# Shaping a minibinder interface on a Chloroflexota amidotransferase domain

The starting design was a helical minibinder of 63 residues, rich in glutamate and arginine, with no reliable placement on its target, an Asn/Gln amidotransferase domain-containing protein from Chloroflexota. All structures here were computed, and every statement about binding is a prediction from a modelled interface, not a measurement.

Target sequence: MGLSDYDTELLTISRATADYFETALNSDTSPSNEMAKAIGNWMLGEMARLQNQTGTLLDDVNIAPGQIVELQKLVDGGTLSSSMAKAVFEKMYNTGADPQAITEADGLAQISDSDAVGAAIDDAISANPQPVWDYLEGKESAMQFLVGQVMRITRGKANPQMTTELLKNKLEAMK

Starting design: MSRRERRRELLRRLFKEDLEEFAELAVEEPELFDELGQPVDEEAEDEALERMLRRIEERERRR

Backbone model:
């Protein structure tokens, strides 16, 4: 009674895989369907890839089931992008370190404070008057260039979705 | 597909489907991004967009 559709899919692979999934899910006090899907995606995607590359059986994997939930919470909370989360996952796999510790040690947290992103946007606009002018004249690719400049100013840490939204709003207001 | 429609599709991918990979590329390969800031004409702009998306697709395959 209570086996999710995700447990059923994982049992097609192995009992150990299903037990790992259930242990991860039970480490969360109030797991959502979205979290369950994310755990399965991590197991069937990135973890399976790394296991194949290293020849590691699931029983010997350095990642504790609960650490997957901890990693996904950093993604859901906006601290890590999807790309950074994969990088953190690989370090977890190789070292056994907690995702929060890796994120802090490597300085991977995104900047999601709208005032901080807005300041970087102002800097990008000030530094790049010709692309700004090009955008105002209708050249949509200038927008992508400016987003890239914000990413360079923030050393890759600005939240890209927030950057795009705020930059577009600022440029449209200049018309 | 017209050139305008193709350009719109390329930009849609960069703003939605591939935004995170685009953001990483901007930091890692800034020369590719500089092409978008100073295209000499619409053909050069289209070529830069296509190069950028091709590079993103290559990176996605390696992951």

Each design was made from, and compared with, the best one so far, called the parent.

## The third helix and the following loop

The first design put valine in place of Phe33, in the binder's third helix, and tyrosine in place of Glu57, in the fourth. Neither old residue had assignable contacts. The design was predicted to bind far more tightly and became the parent. Val33 rested against the target's Phe145, while Tyr57 made no lasting contact. A compact hydrophobic side chain may fit better beside that ring, though the mutations were not separated.

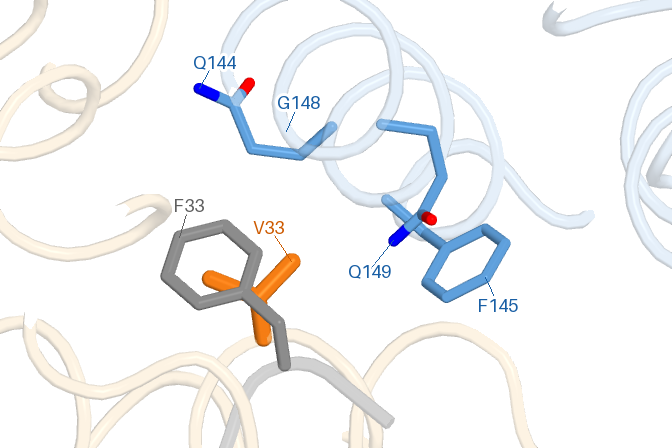
Valine in place of Phe33 near the target's Gln144, Phe145 and Gly148, with the old side chain gray, the new one orange and target residues blue. Only one of the repeated predictions is pictured each time, with dashes for its possible hydrogen bonds; the description keeps to bonds found in a majority of the models.

Next came tyrosine in place of Gln38, a loop residue whose backbone hydrogen-bonded to the target's Lys139, and isoleucine in place of Met52, which had no stable contact from the fourth helix. The pair came out far behind in the prediction. No dependable pose remained, and the parent's contacts did not explain why.

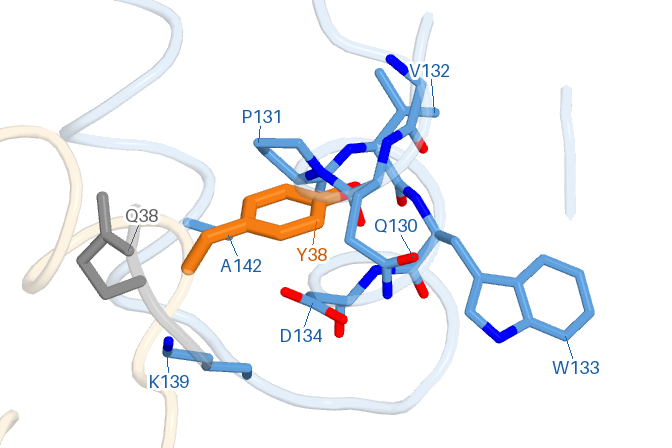
Tyrosine in place of Gln38, laid onto the parent's pose near the target's Pro131, Asp134 and Lys139.

## The first and second helices

Glutamine was tried in place of Glu20, with glutamate in place of Ala26. In the second helix, Glu20 had touched the target's Ser81 and hydrogen-bonded to its Ser82 backbone, and Ala26 had lain against its Gly148. The predicted loss was large, and the pose became uncertain. A glycine lets a neighbouring helix approach closely, so there was probably little room for glutamate.

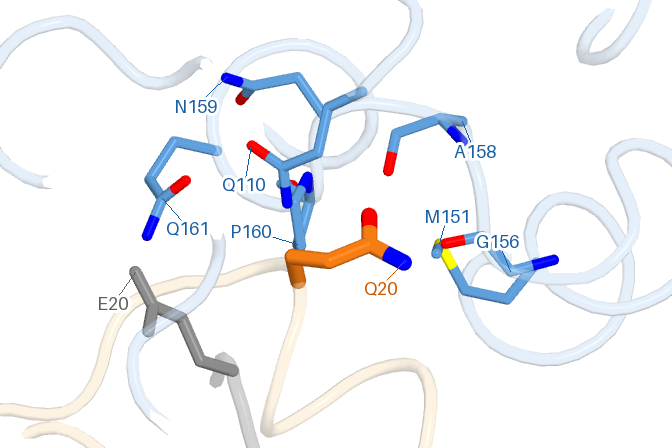
Glutamine in place of Glu20, overlaid on the parent's pose near the target's Gly156, Asn159 and Pro160.

The same helix then received valine in place of Leu19, which packed against the target's Pro160 and Gln161, and isoleucine in place of Glu24, which grazed its Ser83 and Met84. This design scored far below the parent and had no settled position. Both new residues branch at the beta carbon, which may have strained the helix.

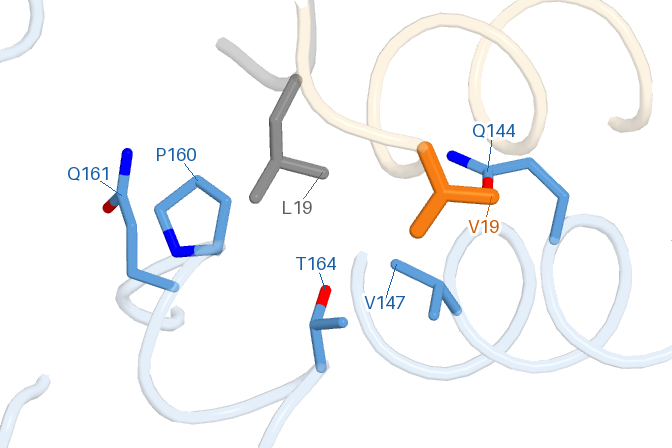
Valine in place of Leu19, superimposed on the parent's pose near the target's Pro160, Gln161 and Thr164.

Valine in place of Leu19 was also paired with tyrosine in place of Arg8, a first-helix residue salt-bridged to the target's Glu140. Predicted binding was much weaker. Val19 kept leucine's partners, but Tyr8 found no steady one. The binder's Leu14 lost a backbone hydrogen bond to the target's Gln144, while its Leu36 gained packing and a backbone hydrogen bond with the target's Ser141. Losing the charge pair may have shifted the binder, though valine could also have contributed.

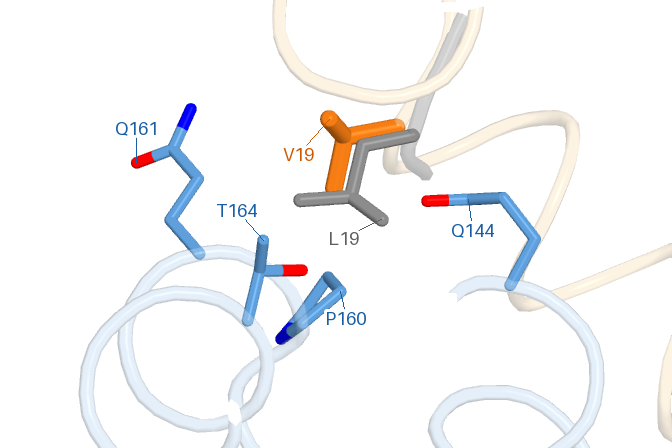
Valine in place of Leu19 beside the target's Gln144, Pro160 and Gln161.

## Around the target's Gln144 and Phe145

Another design combined serine in place of Phe15, which packed from the first helix against the target's Met143, Gln144 and Thr164, with tyrosine in place of Gln38, whose backbone bonded to the target's Lys139. It came out ahead in the prediction, and both mutations were carried forward. Ser15 only brushed Gln144, but Tyr38 hydrogen-bonded to the target's Asn128 and packed against its Pro131 and Phe145. An aromatic ring with a polar tip suits such a patch. Since Tyr38 had earlier appeared in a losing design, its value probably depended on the accompanying residues.

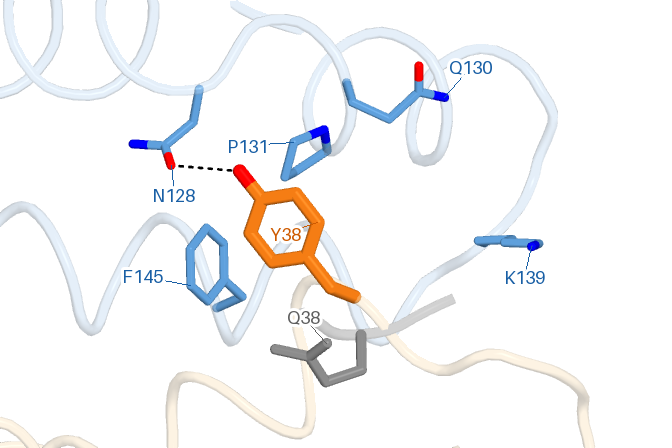
Tyrosine in place of Gln38 beside the target's Asn128, Pro131 and Phe145.

From this parent came histidine in place of Leu19 and tyrosine in place of Leu36. These leucines had contacted the target at Pro160 and Gln161, and at Gln144, respectively. The mutations were predicted to impair binding severely, leaving no reliable pose. Rigid, partly polar rings may have fitted poorly where leucine had packed.

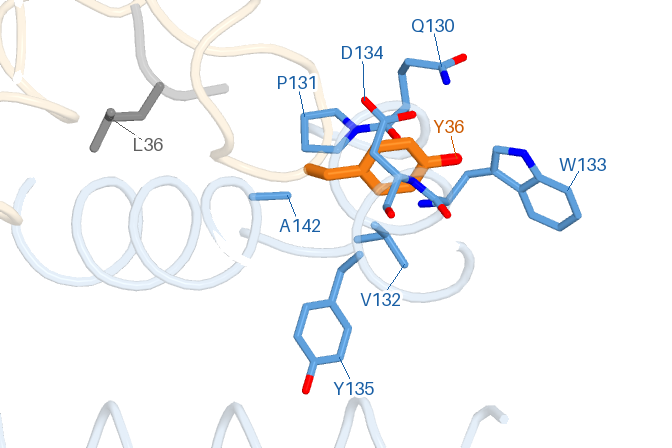
Tyrosine in place of Leu36, laid onto the parent's pose near the target's Pro131, Asp134 and Tyr135.

Tyrosine in place of Leu11 was accompanied by glutamate in place of Pro30. Leu11 had rested on the target's Glu140 and Ser141, and Pro30, in the third helix, on its Arg152. The design fell far behind in the prediction and could not be placed with confidence. Glutamate might have paired with the arginine, but proline's shape or leucine's fit apparently mattered more.

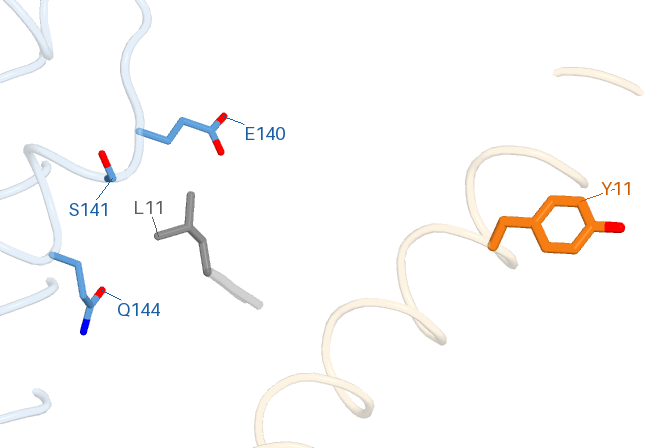
Tyrosine in place of Leu11, overlaid on the parent's pose near the target's Glu140, Ser141 and Gln144.

The following design had isoleucine in place of Leu14, which held the target's Gln144 through packing and a backbone hydrogen bond, and glutamine in place of Glu45, which touched and hydrogen-bonded to the target's Ser141 from the fourth helix. A large predicted loss followed, with no clear pose. Altered branching may have disturbed the first contact, or the missing charge weakened the second.

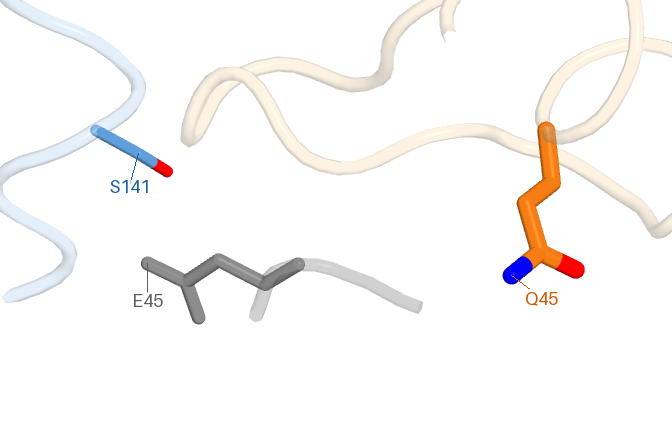
Glutamine in place of Glu45, superimposed on the parent's pose beside the target's Ser141.

Glutamate was then put in place of Leu14, again at the target's Gln144, and tryptophan in place of Phe22, which lay across its Gln144, Val147 and Gly148. The design was predicted to bind far more weakly and lacked a defined placement. Added charge and added bulk were both plausible liabilities on this closely packed surface.

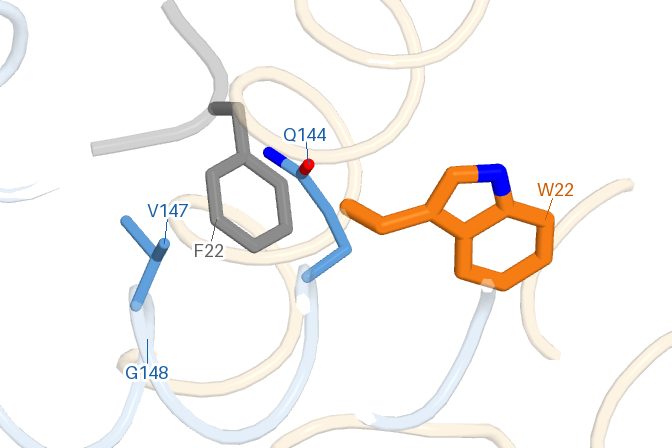
Tryptophan in place of Phe22, laid onto the parent's pose near the target's Gln144, Val147 and Gly148.

## The contacts at the target's Arg152, Pro160 and Pro131

Phenylalanine in place of Leu19 and alanine in place of Pro30 altered the residues lying on the target's Pro160 and Gln161, and on its Arg152. The design scored far below the parent, without a trustworthy pose. Phenylalanine may have been too broad, or alanine too flexible a substitute for proline.

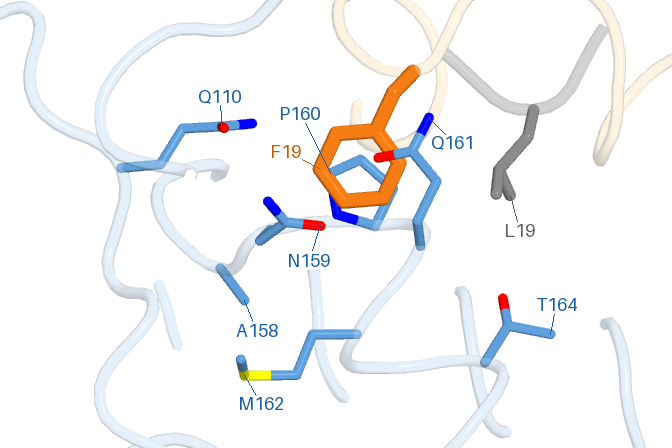
Phenylalanine in place of Leu19, overlaid on the parent's pose near the target's Pro160, Gln161 and Thr164.

Aspartate in place of Glu20, which in this parent only skimmed the target's Ser81 to Ser83 and Gln161, came with leucine in place of Pro30, the partner of the target's Arg152. Predicted binding dropped sharply and the pose was unresolved. Charged, small and hydrophobic replacements for Pro30 had now all accompanied losses, suggesting a role for its backbone constraint, although none was tested alone.

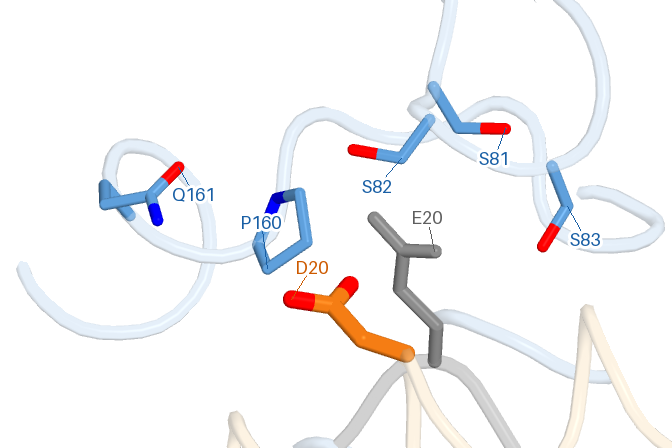
Aspartate in place of Glu20, with the target's Ser81, Ser82, Ser83 and Gln161.

Histidine was placed instead of Tyr38, which engaged the target's Asn128, Pro131 and Phe145, and aspartate in place of Glu42, which had no regular contact from the fourth helix. The design came out far behind in the prediction, with no stable placement. The shorter ring probably could not provide both the packing and the hydrogen bond.

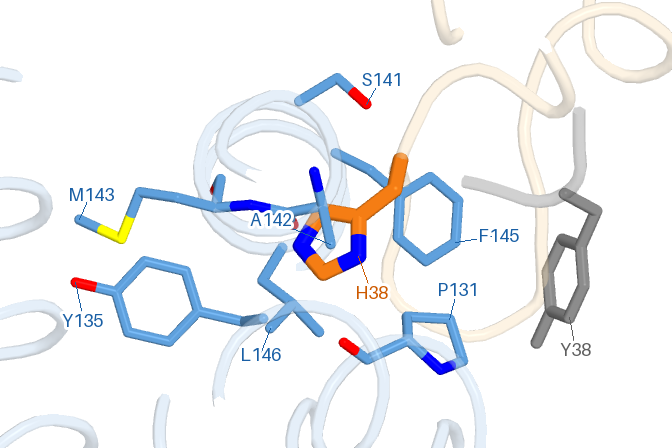
Histidine in place of Tyr38, superimposed on the parent's pose near the target's Pro131, Tyr135 and Phe145.

Leucine in place of Tyr38 changed the same contact, while glutamate in place of Pro30 changed the one at the target's Arg152. This too was a large predicted loss without a credible pose. Leucine lacks tyrosine's hydroxyl and flat face, but removing the proline might have been enough.

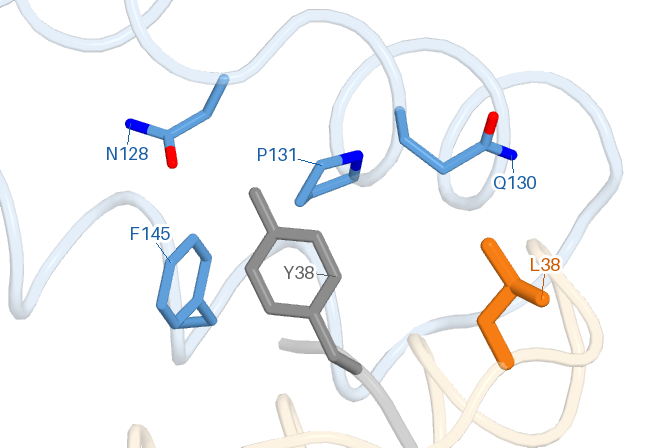
Leucine in place of Tyr38, laid onto the parent's pose near the target's Asn128, Pro131 and Phe145.

## The first loop and the helix ends

One design restored phenylalanine in place of Ser15, which lightly touched the target's Gln144, and put glutamate in place of Asp18, a loop residue with no consistent contact. It was predicted to bind much more weakly, and its position was indeterminate. Both designs combining Phe15 with Tyr38 had thus lost their pose, hinting that the two were incompatible, although each carried another mutation.

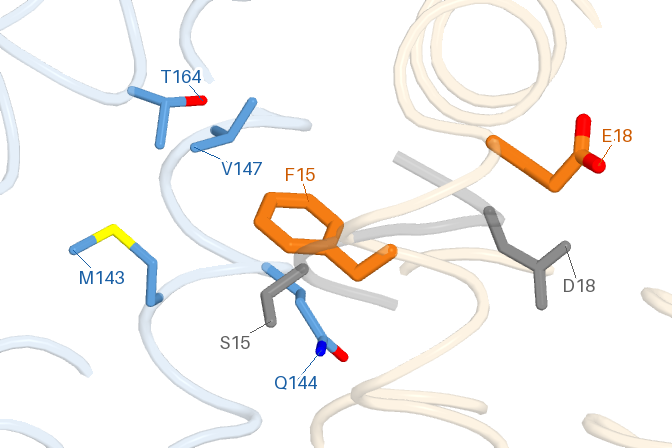
Phenylalanine in place of Ser15 and glutamate in place of Asp18, with the target's Met143, Gln144, Val147 and Thr164.

Glycine in place of Lys16, in that loop, was joined by isoleucine in place of Met52. Neither old residue contacted the target steadily. The pair was predicted to improve binding and became the parent. The new residues also lacked steady contacts, but the binder's Leu36 gained packing against the target's Ser141. The effect was presumably indirect, perhaps through glycine easing the turn between helices.

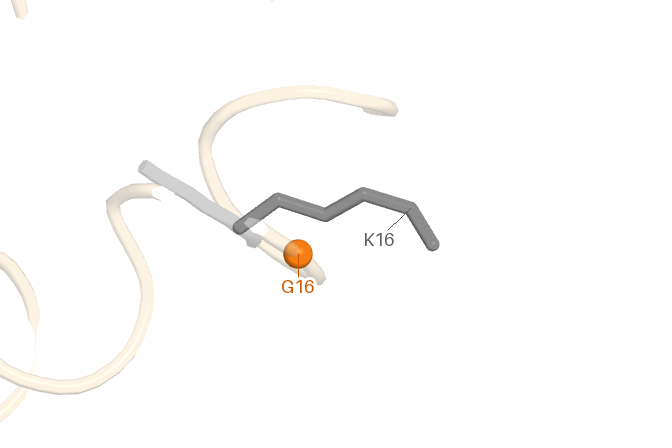
Glycine in place of Lys16, with no target residue close enough to be drawn.

Proline in place of Leu19, which still lay on the target's Pro160 and Gln161, was combined with methionine in place of Gly37, which grazed its Pro131, Asp134 and Phe145 from the end of the third helix. The design scored far below the parent and had no convincing pose. Proline may have distorted the second helix, or methionine crowded a spot suited to glycine.

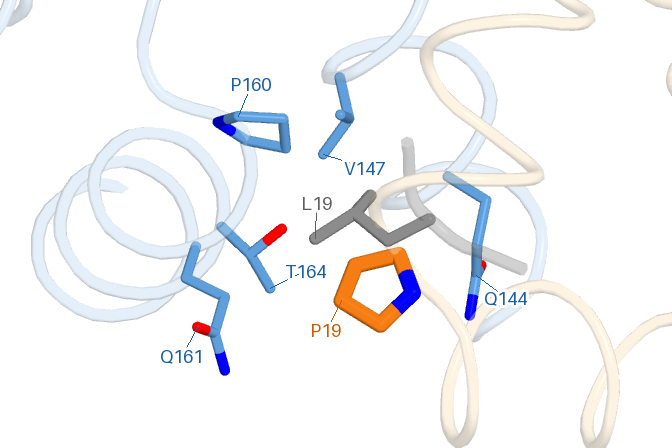
Proline in place of Leu19, with the target's Val147, Pro160 and Gln161.

## What the target asks of a binder

The best design carried Ser15, Gly16, Val33, Tyr38, Ile52 and Tyr57. It had a confidently modelled interface and was predicted to bind far more tightly than the starting design.

Final design: MSRRERRRELLRRLSGEDLEEFAELAVEEPELVDELGYPVDEEAEDEALERILRRIYERERRR

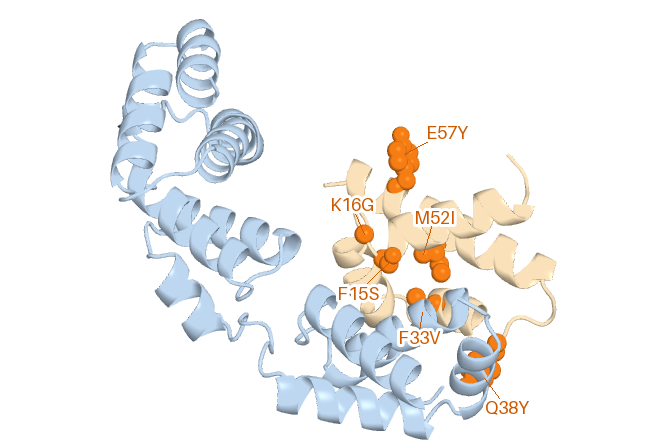
The whole final complex, with the target pale blue, the binder pale orange and side chains differing from the start as orange spheres.

The predictions favored close, mostly nonpolar packing along the target's helix from Glu140 to Arg152. The binder's Leu11, Leu14, Phe22 and Leu36 covered the stretch around the target's Ser141 and Gln144, with compact Val33 on Phe145 and small Ala26 over Gly148. Further along, the binder's Leu19, Ala23 and Val27 covered the target's Pro160, Met151 and Arg155, and its Pro30 lay on Arg152.

Polar contacts framed this core. The binder's Glu20, Glu24 and Glu45 hydrogen-bonded to the target's Ser82, Ser83 and Ser141, respectively, and its Asp34 formed a salt bridge with Arg152. At binder position 38 the predictions favored tyrosine, reaching the target's Asn128, Pro131 and Phe145, together with a small residue at 15. Glycine at 16 with isoleucine at 52 added a further predicted gain.

They disfavored designs that put bulk or charge into the packed core, or replaced the binder's Leu14, Leu19, Pro30 or Tyr38. Because mutations always came in pairs, these preferences are firmer for combinations than for any single residue.